# Fitting a nanobody to a Nocardiopsis integrase

This site on a site-specific integrase from Nocardiopsis poses a mixed chemical problem. Tryptophans and a tyrosine offer greasy surfaces, while nearby arginines and glutamates carry opposite charges. A binder has to cover the former without leaving the latter buried and unpaired.

Target sequence: MVWTPGRVERWEKGGTVPGEVMVWTPEQTRTFLEHSRKYVWLYPLFHLIAVKGLRRGEAVGLPWAHTRLTDAEADIRTQVVQLSWTTLTSTPKSEAGQRTITLDADTVKVLRGWKKFQNQARLKAGPEWVDSGLVFTRQNGEGWWPSHVSDWFARVARAAGLPPITLHGLRHGAASMALAAGTDVKVVSVELGHSTAHFTQDTYQTVFPDVAKAAAEATAALLCGAAAPAGSGGVVPMR

Starting nanobody: QVQLVESGGGLVQPGRSLRLSCAASGYTLRLSDIAWYRQAPGKQRELVASIWVGMPDYYADSVKGRFTISRDNGKNTVYLQMNSLKPEDTAVYYCNVYGRDYWGQGTQVTVSS

A model of the two together, with the target as the first chain:
Amino acid sequence: MVWTPGRVERWEKGGTVPGEVMVWTPEQTRTFLEHSRKYVWLYPLFHLIAVKGLRRGEAVGLPWAHTRLTDAEADIRTQVVQLSWTTLTSTPKSEAGQRTITLDADTVKVLRGWKKFQNQARLKAGPEWVDSGLVFTRQNGEGWWPSHVSDWFARVARAAGLPPITLHGLRHGAASMALAAGTDVKVVSVELGHSTAHFTQDTYQTVFPDVAKAAAEATAALLCGAAAPAGSGGVVPMR
Amino acid sequence: QVQLVESGGGLVQPGRSLRLSCAASGYTLRLSDIAWYRQAPGKQRELVASIWVGMPDYYADSVKGRFTISRDNGKNTVYLQMNSLKPEDTAVYYCNVYGRDYWGQGTQVTVSS
Repeated sequence: MVWTPGRVERWEKGGTVPGEVMVWTPEQTRTFLEHSRKYVWLYPLFHLIAVKGLRRGEAVGLPWAHTRLTDAEADIRTQVVQLSWTTLTSTPKSEAGQRTITLDADTVKVLRGWKKFQNQARLKAGPEWVDSGLVFTRQNGEGWWPSHVSDWFARVARAAGLPPITLHGLRHGAASMALAAGTDVKVVSVELGHSTAHFTQDTYQTVFPDVAKAAAEATAALLCGAAAPAGSGGVVPMR
Repeated sequence: QVQLVESGGGLVQPGRSLRLSCAASGYTLRLSDIAWYRQAPGKQRELVASIWVGMPDYYADSVKGRFTISRDNGKNTVYLQMNSLKPEDTAVYYCNVYGRDYWGQGTQVTVSS
């Protein structure tokens, strides 16, 4: 369920949160990501979830060894599970959870800049650096506890003046934006690990009413021999 | 061997101040994120404040504006300055290295007339 202007207004007046998984609009998500930039140790993690929809534990547990920036790909094979005051690295419960995701050019740029920043921090820390091999680390090189990422997410969202969602809601927003951009439902399901397709339909209809219109215009353009609309990277070729 | 030792607790009247210290040995706090928690009798332990390297410090709403967390890396120590103390601040206060199971034994703070 989307934080529409009317729902935001009701929340501001009376604190009402509808009872379903809430998602942000693209504008609200952009506002969150802009505010999160000053939280330099977590911004690239939030960016990756917002764009590619990784589960919290998958993002926290993503190693550099499984991340191929030159090929614009990452293998999602592990996740961090938190048990009270300990963490464990595990594989997803099903083969459907193990997958390769494709990284867009902007995400690759964010992760390259982050890698450079992280390498500078590692050199500065010297022998005190914990070599976890993870993409997303704390200032000493250790990975994040999943609950701490969620806590920081909520703090940053509140500081940005945004209505509340969870990291699970941010992941749903990523799925909905991919569908709205014309990505096939099967591709979205595969990239998110096969657990999201059914709950994104309501979000799709609410947030992106123009998607059906854009798809119709793209189809007509193919039949008339016109070029695809500008910024329509989700247009499916006639093959 | 890692040890965290809290100190600076005591009995004080409402409106007064205390400064808690968390001194570490066997572990360098310079690159660590450190949290203060408190636990009142019969209640769950709650986060009070945390100090972060390269990110903003955090304060629980119940203490924001009254408590200040800080660190002195030369002394390998984290502090919690507690101003305008209230009876509801009465608890045992613990420091913890975030992301590690390193806890001190705690220091009692009692705020009463």

Numbering runs sequentially along each chain, not by an antibody scheme. All structures and changes in binding described here are predicted, not measured.

At the start, the binder's CDR2 loop lies against the target's aromatic residues. Binder R30, D33, D61 and R100 form salt bridges with target E128, R138, R158 and E142, respectively. Each mutant is built on the current lead, initially this design, and compared with it.

## The three binding loops

What does P56I, in CDR2, do to binding?

Prediction: a large negative effect. The binder's proline rests against target Y39, whereas the isoleucine mutant has no reliable docked structure. Proline restricts the backbone, so it may hold the loop in a shape that isoleucine cannot maintain.

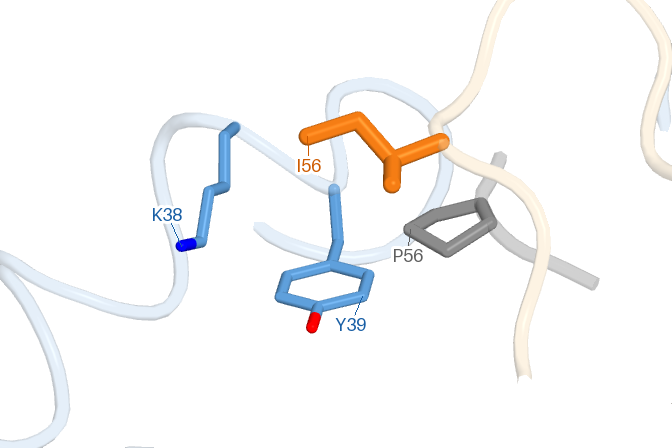
P56I is shown with target K38 and Y39, with the old side chain gray, the new one orange and target residues blue. Here and below, any dashes link polar atoms that lie close in one sampled model; the text counts only contacts that most of the models share.

Is L31T+Y98D worth keeping for binding?

Prediction: no, binding declines sharply. In the lead, CDR1's L31 touches target A125 and N140, while CDR3's Y98 lies against target H148 and hydrogen-bonds through its backbone to R138. The mutant cannot be placed with confidence. Both changes remove nonpolar surface, and either could be responsible.

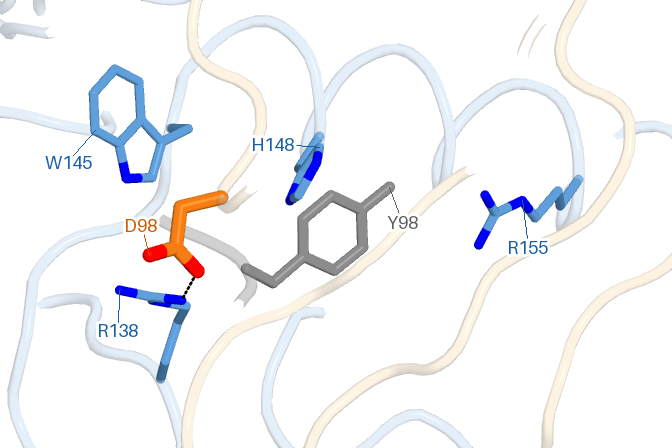
Y98D is shown with target R138, W145, H148 and R155.

Does the M55L mutant bind more weakly than the current lead, or more strongly?

Prediction: more strongly, and M55L is carried forward. In CDR2, methionine sits among target Y39, W41, L42, W144 and W152. Leucine keeps all but W41, while binder W52 gains contact with target H148 and binder P56 with target W152. A shorter, branched hydrophobe may let the whole loop settle more snugly.

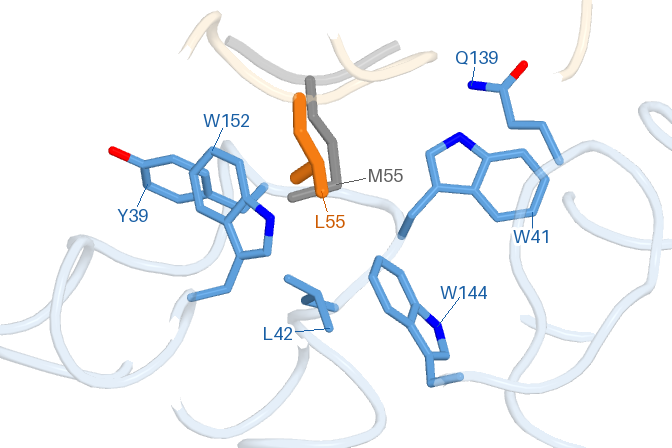
M55L is shown with target Y39, W41, L42, Q139, W144 and W152.

How does P56M+G99D affect binding?

Prediction: very negatively. Binder P56 now lies against target Y39 and W152, and CDR3's G99 grazes target R138, E142 and W145. No dependable complex emerges for the mutant. Losing proline's rigidity or bringing an acid near target E142 could each do harm.

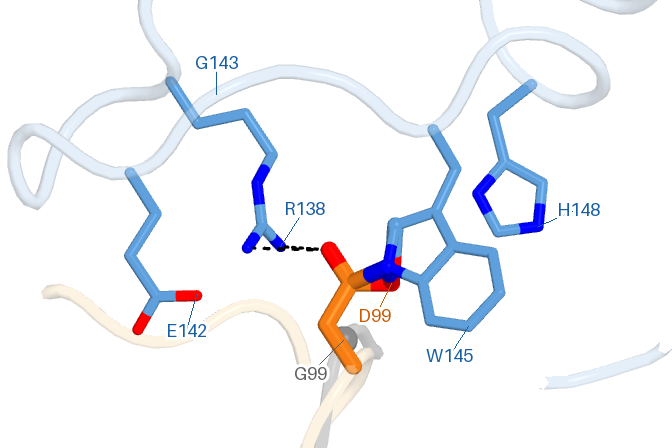
G99D is shown with target R138, E142, G143, W145 and H148.

Would S32R, in CDR1, be worth adopting?

Prediction: yes, binding improves, and the change joins the lead. Serine only brushes target N140, but arginine reaches target E142 and forms a salt bridge, the likely source of the gain. Binder L31 also picks up target E128, although binder W52 loses W144.

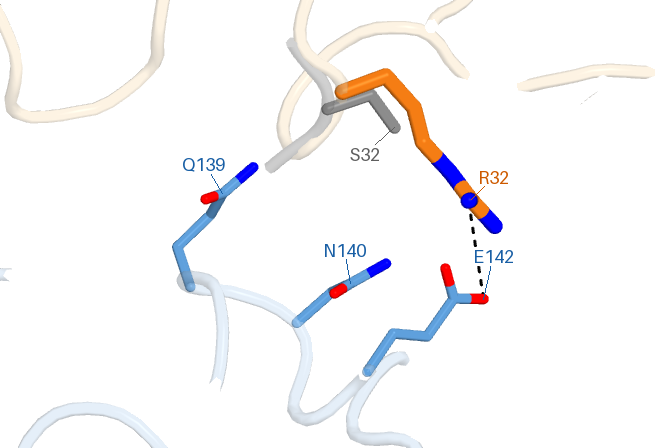
S32R is shown with target Q139, N140 and E142.

Is T28S+Y98L a weaker or a stronger binder than the current lead?

Prediction: stronger, so both changes stay. CDR1 position 28 only skims target E128 before and after, and leucine at 98 leans on target H148 as tyrosine does. Binder L55 now reaches target W41. These small differences do not clearly explain the gain, and neither change can be credited alone.

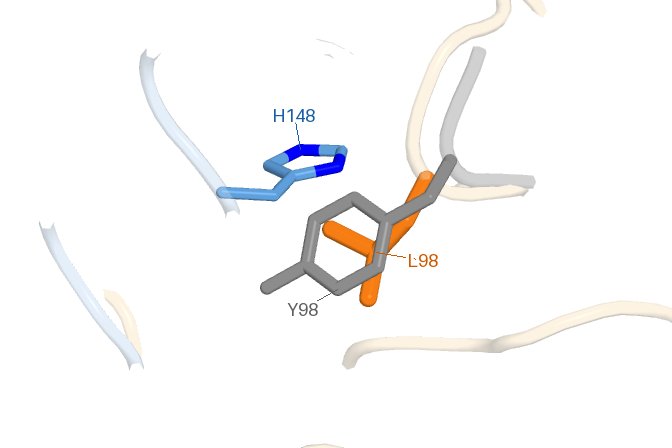
Y98L is shown with target H148.

## Charges and their neighbors

What is the effect of R32S+Y58D on binding?

Prediction: strongly negative. Replacing CDR2's tyrosine with aspartate keeps contact with target R155 and adds a salt bridge to it. However, serine at 32 gives up the bridge to target E142, and the binder's framework D61 loses its bridge to target R158. Undoing S32R probably accounts for part of the decline, leaving Y58D's own effect unknown.

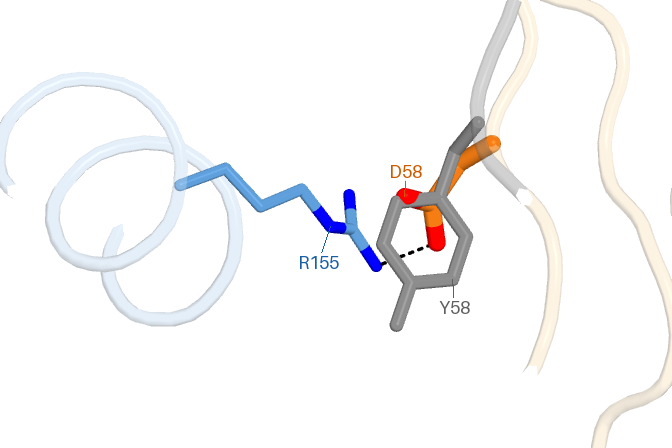
Y58D is shown with target R155.

Does L31M+G99K merit a place in the design?

Prediction: no, binding falls steeply and the binder shifts position. Methionine keeps leucine's contacts with target E128 and N140 and adds a backbone hydrogen bond to N140, but loses A125. Lysine trades glycine's backbone bond to target W145 for packing there and a bond to the backbone of target G143. It also brings positive charge near target R138, and binder R32 loses its bridge to E142. Repulsion is a plausible cause, though the two changes are not separated.

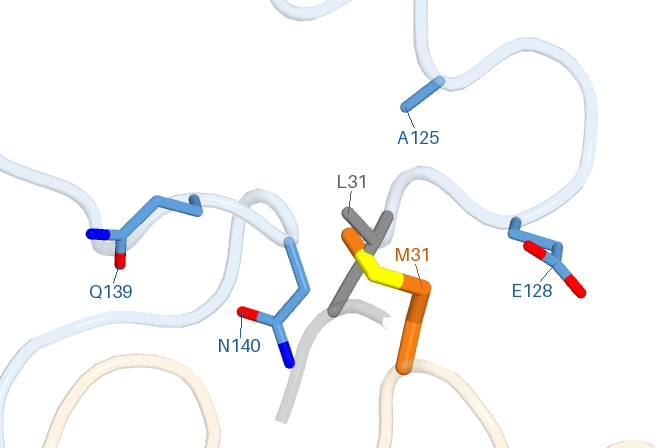
L31M is shown with target A125, E128, Q139 and N140.

Does D33T, in CDR1, weaken or strengthen binding?

Prediction: it weakens it greatly. Aspartate pairs with target R138, whereas neutral threonine finds no lasting partner. The bridge from binder D61 to target R158 also disappears. This suggests that a small polar group cannot stand in for the negative charge.

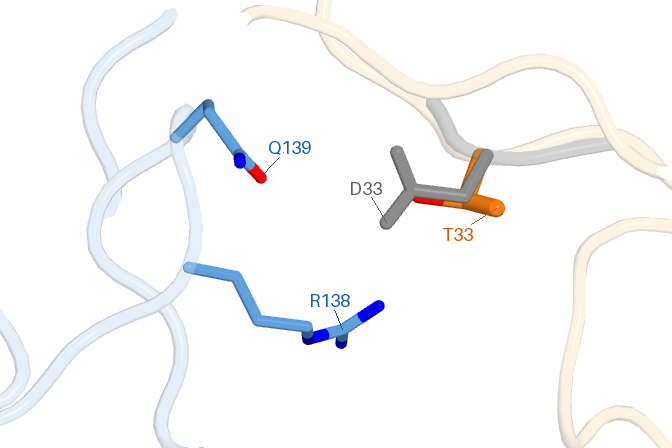
D33T is shown with target R138 and Q139.

What effect does D33H have?

Prediction: a large negative one. Histidine touches and hydrogen-bonds to target Q139, but the salt bridge with R138 is gone. As with threonine, the target's arginine loses its countercharge, and the new hydrogen bond apparently does not compensate.

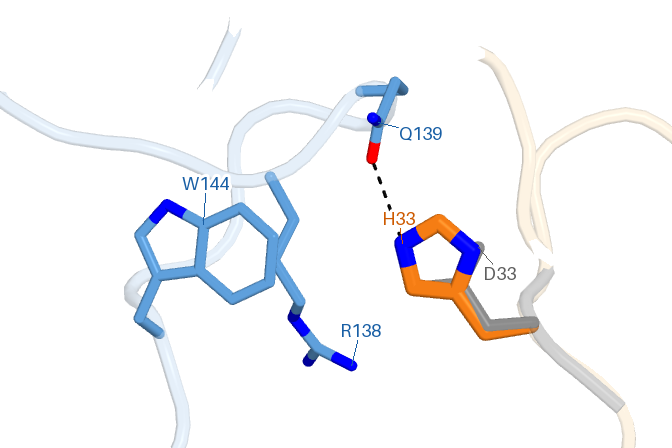
D33H is shown with target R138 and Q139.

## Around the target's aromatic rings

Is there a binding benefit to adopting L98F?

Prediction: not especially; binding barely changes, and the lead keeps leucine. Phenylalanine rests on target H148 just as leucine does. The ring seems to fit without offering anything extra.

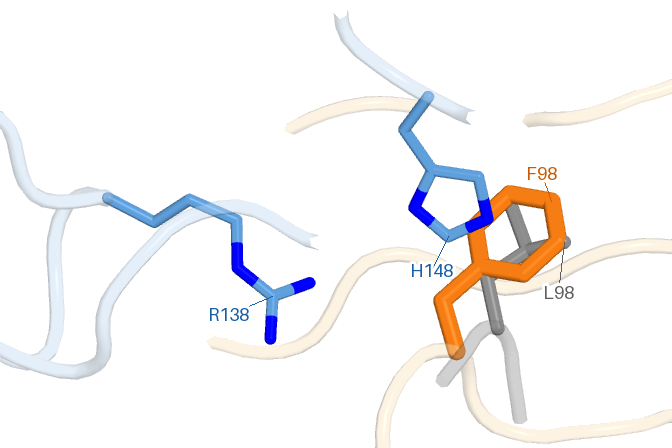
L98F is shown with target R138 and H148.

Would L55T bind more weakly or more strongly than the current lead?

Prediction: far more weakly. Leucine nestles among target Y39, W41, L42, W144 and W152. With threonine the binder moves, and position 55 instead touches target H148 and hydrogen-bonds to W152. Binder R32 also loses its bridge to target E142. Threonine is probably too small and polar to hold the hydrophobic cluster.

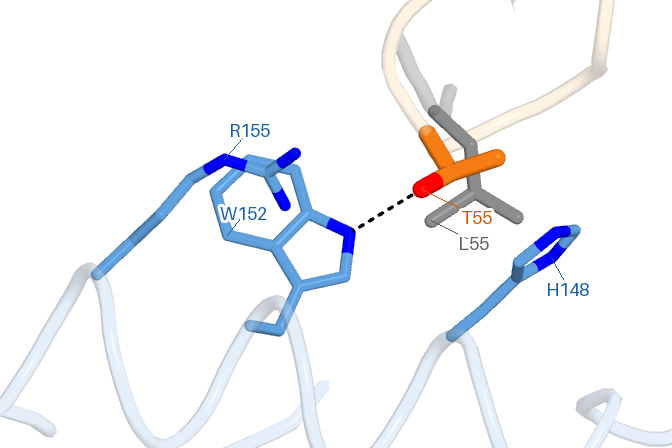
L55T is shown with target H148, W152 and R155, with the old binder laid onto the new pose.

What does D33L+P56M do to binding?

Prediction: it harms it severely. The changes remove the binder's acid facing target R138 and its proline against target Y39 and W152, and no convincing docking results. Other single substitutions at both positions are predicted to be costly, so both may contribute here.

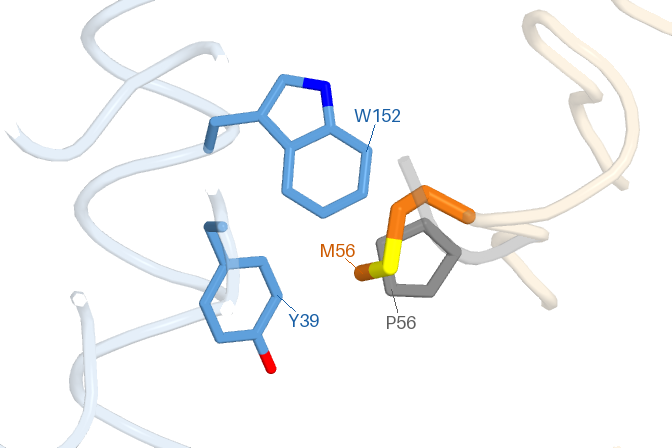
P56M is shown with target Y39 and W152, with the mutant laid onto the earlier design's pose.

Should the design take up L55P?

Prediction: no, binding drops sharply. Leucine's seat in the target's hydrophobic cluster gives way to a complex too uncertain to interpret. Proline is nonpolar, but it has little reach and may distort the loop beside binder P56.

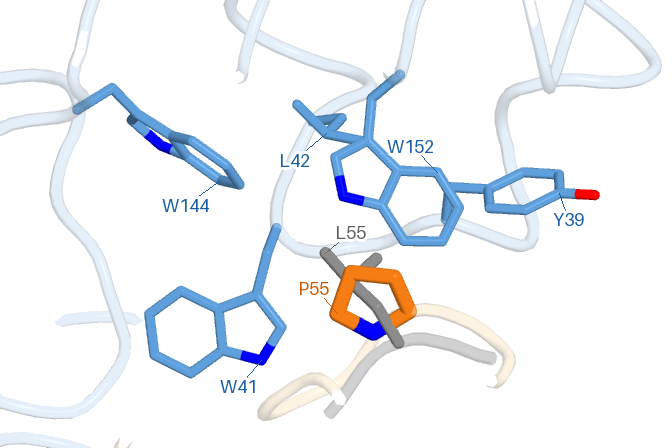
L55P is shown with target Y39, W41, L42, W144 and W152.

Is the L98A mutant weaker or stronger than the current lead?

Prediction: probably neither, so leucine stays. Leucine's packing against target H148 dwindles to alanine's light touch on H148 and W145, while binder D101 gains contact with target W85. With phenylalanine also tolerated, side-chain size seems to matter little here.

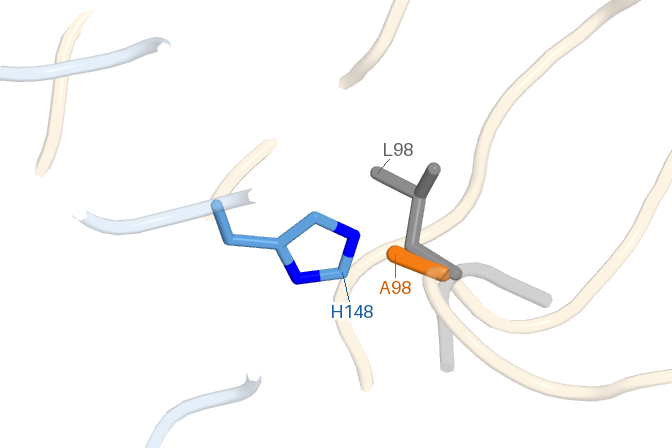
L98A is shown with target H148.

What is the effect of L55W?

Prediction: strongly negative. The binder shifts, and tryptophan lies against target H148, D151, W152 and R155, abandoning leucine's contacts with Y39, W41, L42 and W144. The bridge between binder R32 and target E142 breaks too. The large ring probably cannot fit where leucine does, so hydrophobicity alone is not enough.

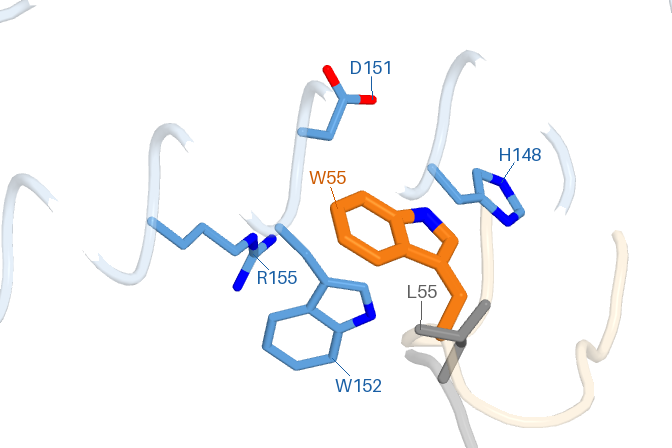
L55W is shown with target H148, D151, W152 and R155, with the old binder laid onto the new pose.

Would G99Y be worth keeping?

Prediction: no, binding declines. Glycine offers a backbone hydrogen bond to target W145. Tyrosine spreads across target R138, W144, W145 and H148, hydrogen-bonding to H148 and the W145 backbone. Yet binder L31 loses target E128, and binder L55 loses W41. The added bulk may disturb the fit elsewhere, though the contacts alone do not settle the cause.

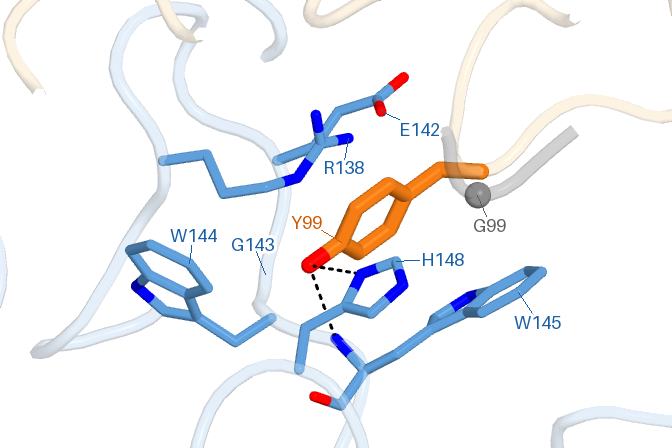
G99Y is shown with target R138, E142, G143, W144, W145 and H148.

## The whole interface

The best design is T28S+S32R+M55L+Y98L. It has a confidently modelled interface and is predicted to bind far better than the starting nanobody.

Final sequence: QVQLVESGGGLVQPGRSLRLSCAASGYSLRLRDIAWYRQAPGKQRELVASIWVGLPDYYADSVKGRFTISRDNGKNTVYLQMNSLKPEDTAVYYCNVLGRDYWGQGTQVTVSS

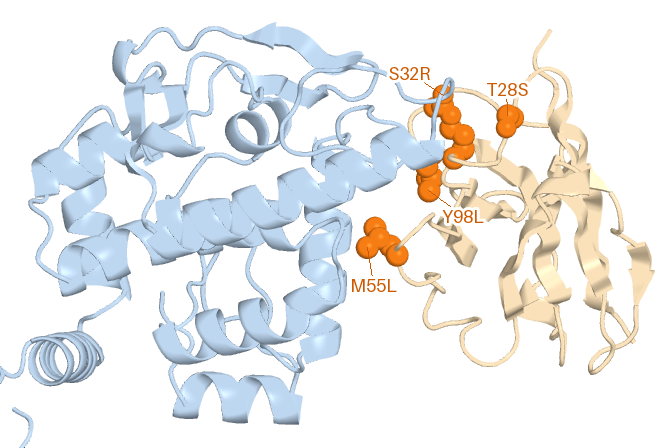
The final complex is shown with the target pale blue, the binder pale orange and side chains that differ from the start as orange spheres.

The predictions favor a medium-sized hydrophobe at binder position 55, ideally leucine, among target Y39, W41, L42, W144 and W152, with proline beside it at 56. They also favor aspartate at binder position 33 for target R138 and arginine at 32 for target E142. Binder R30, D61 and R100 supply further salt bridges, and W52 and Y58 add packing, though none is tested alone.

Binder position 98 accepts nonpolar side chains of varied size, while 99 appears best left as glycine. The models argue against removing the acid at 33, replacing proline at 56, or putting a small, polar or oversized residue at 55. New contacts seem to help only when the hydrophobic fit and the key charge pairs survive.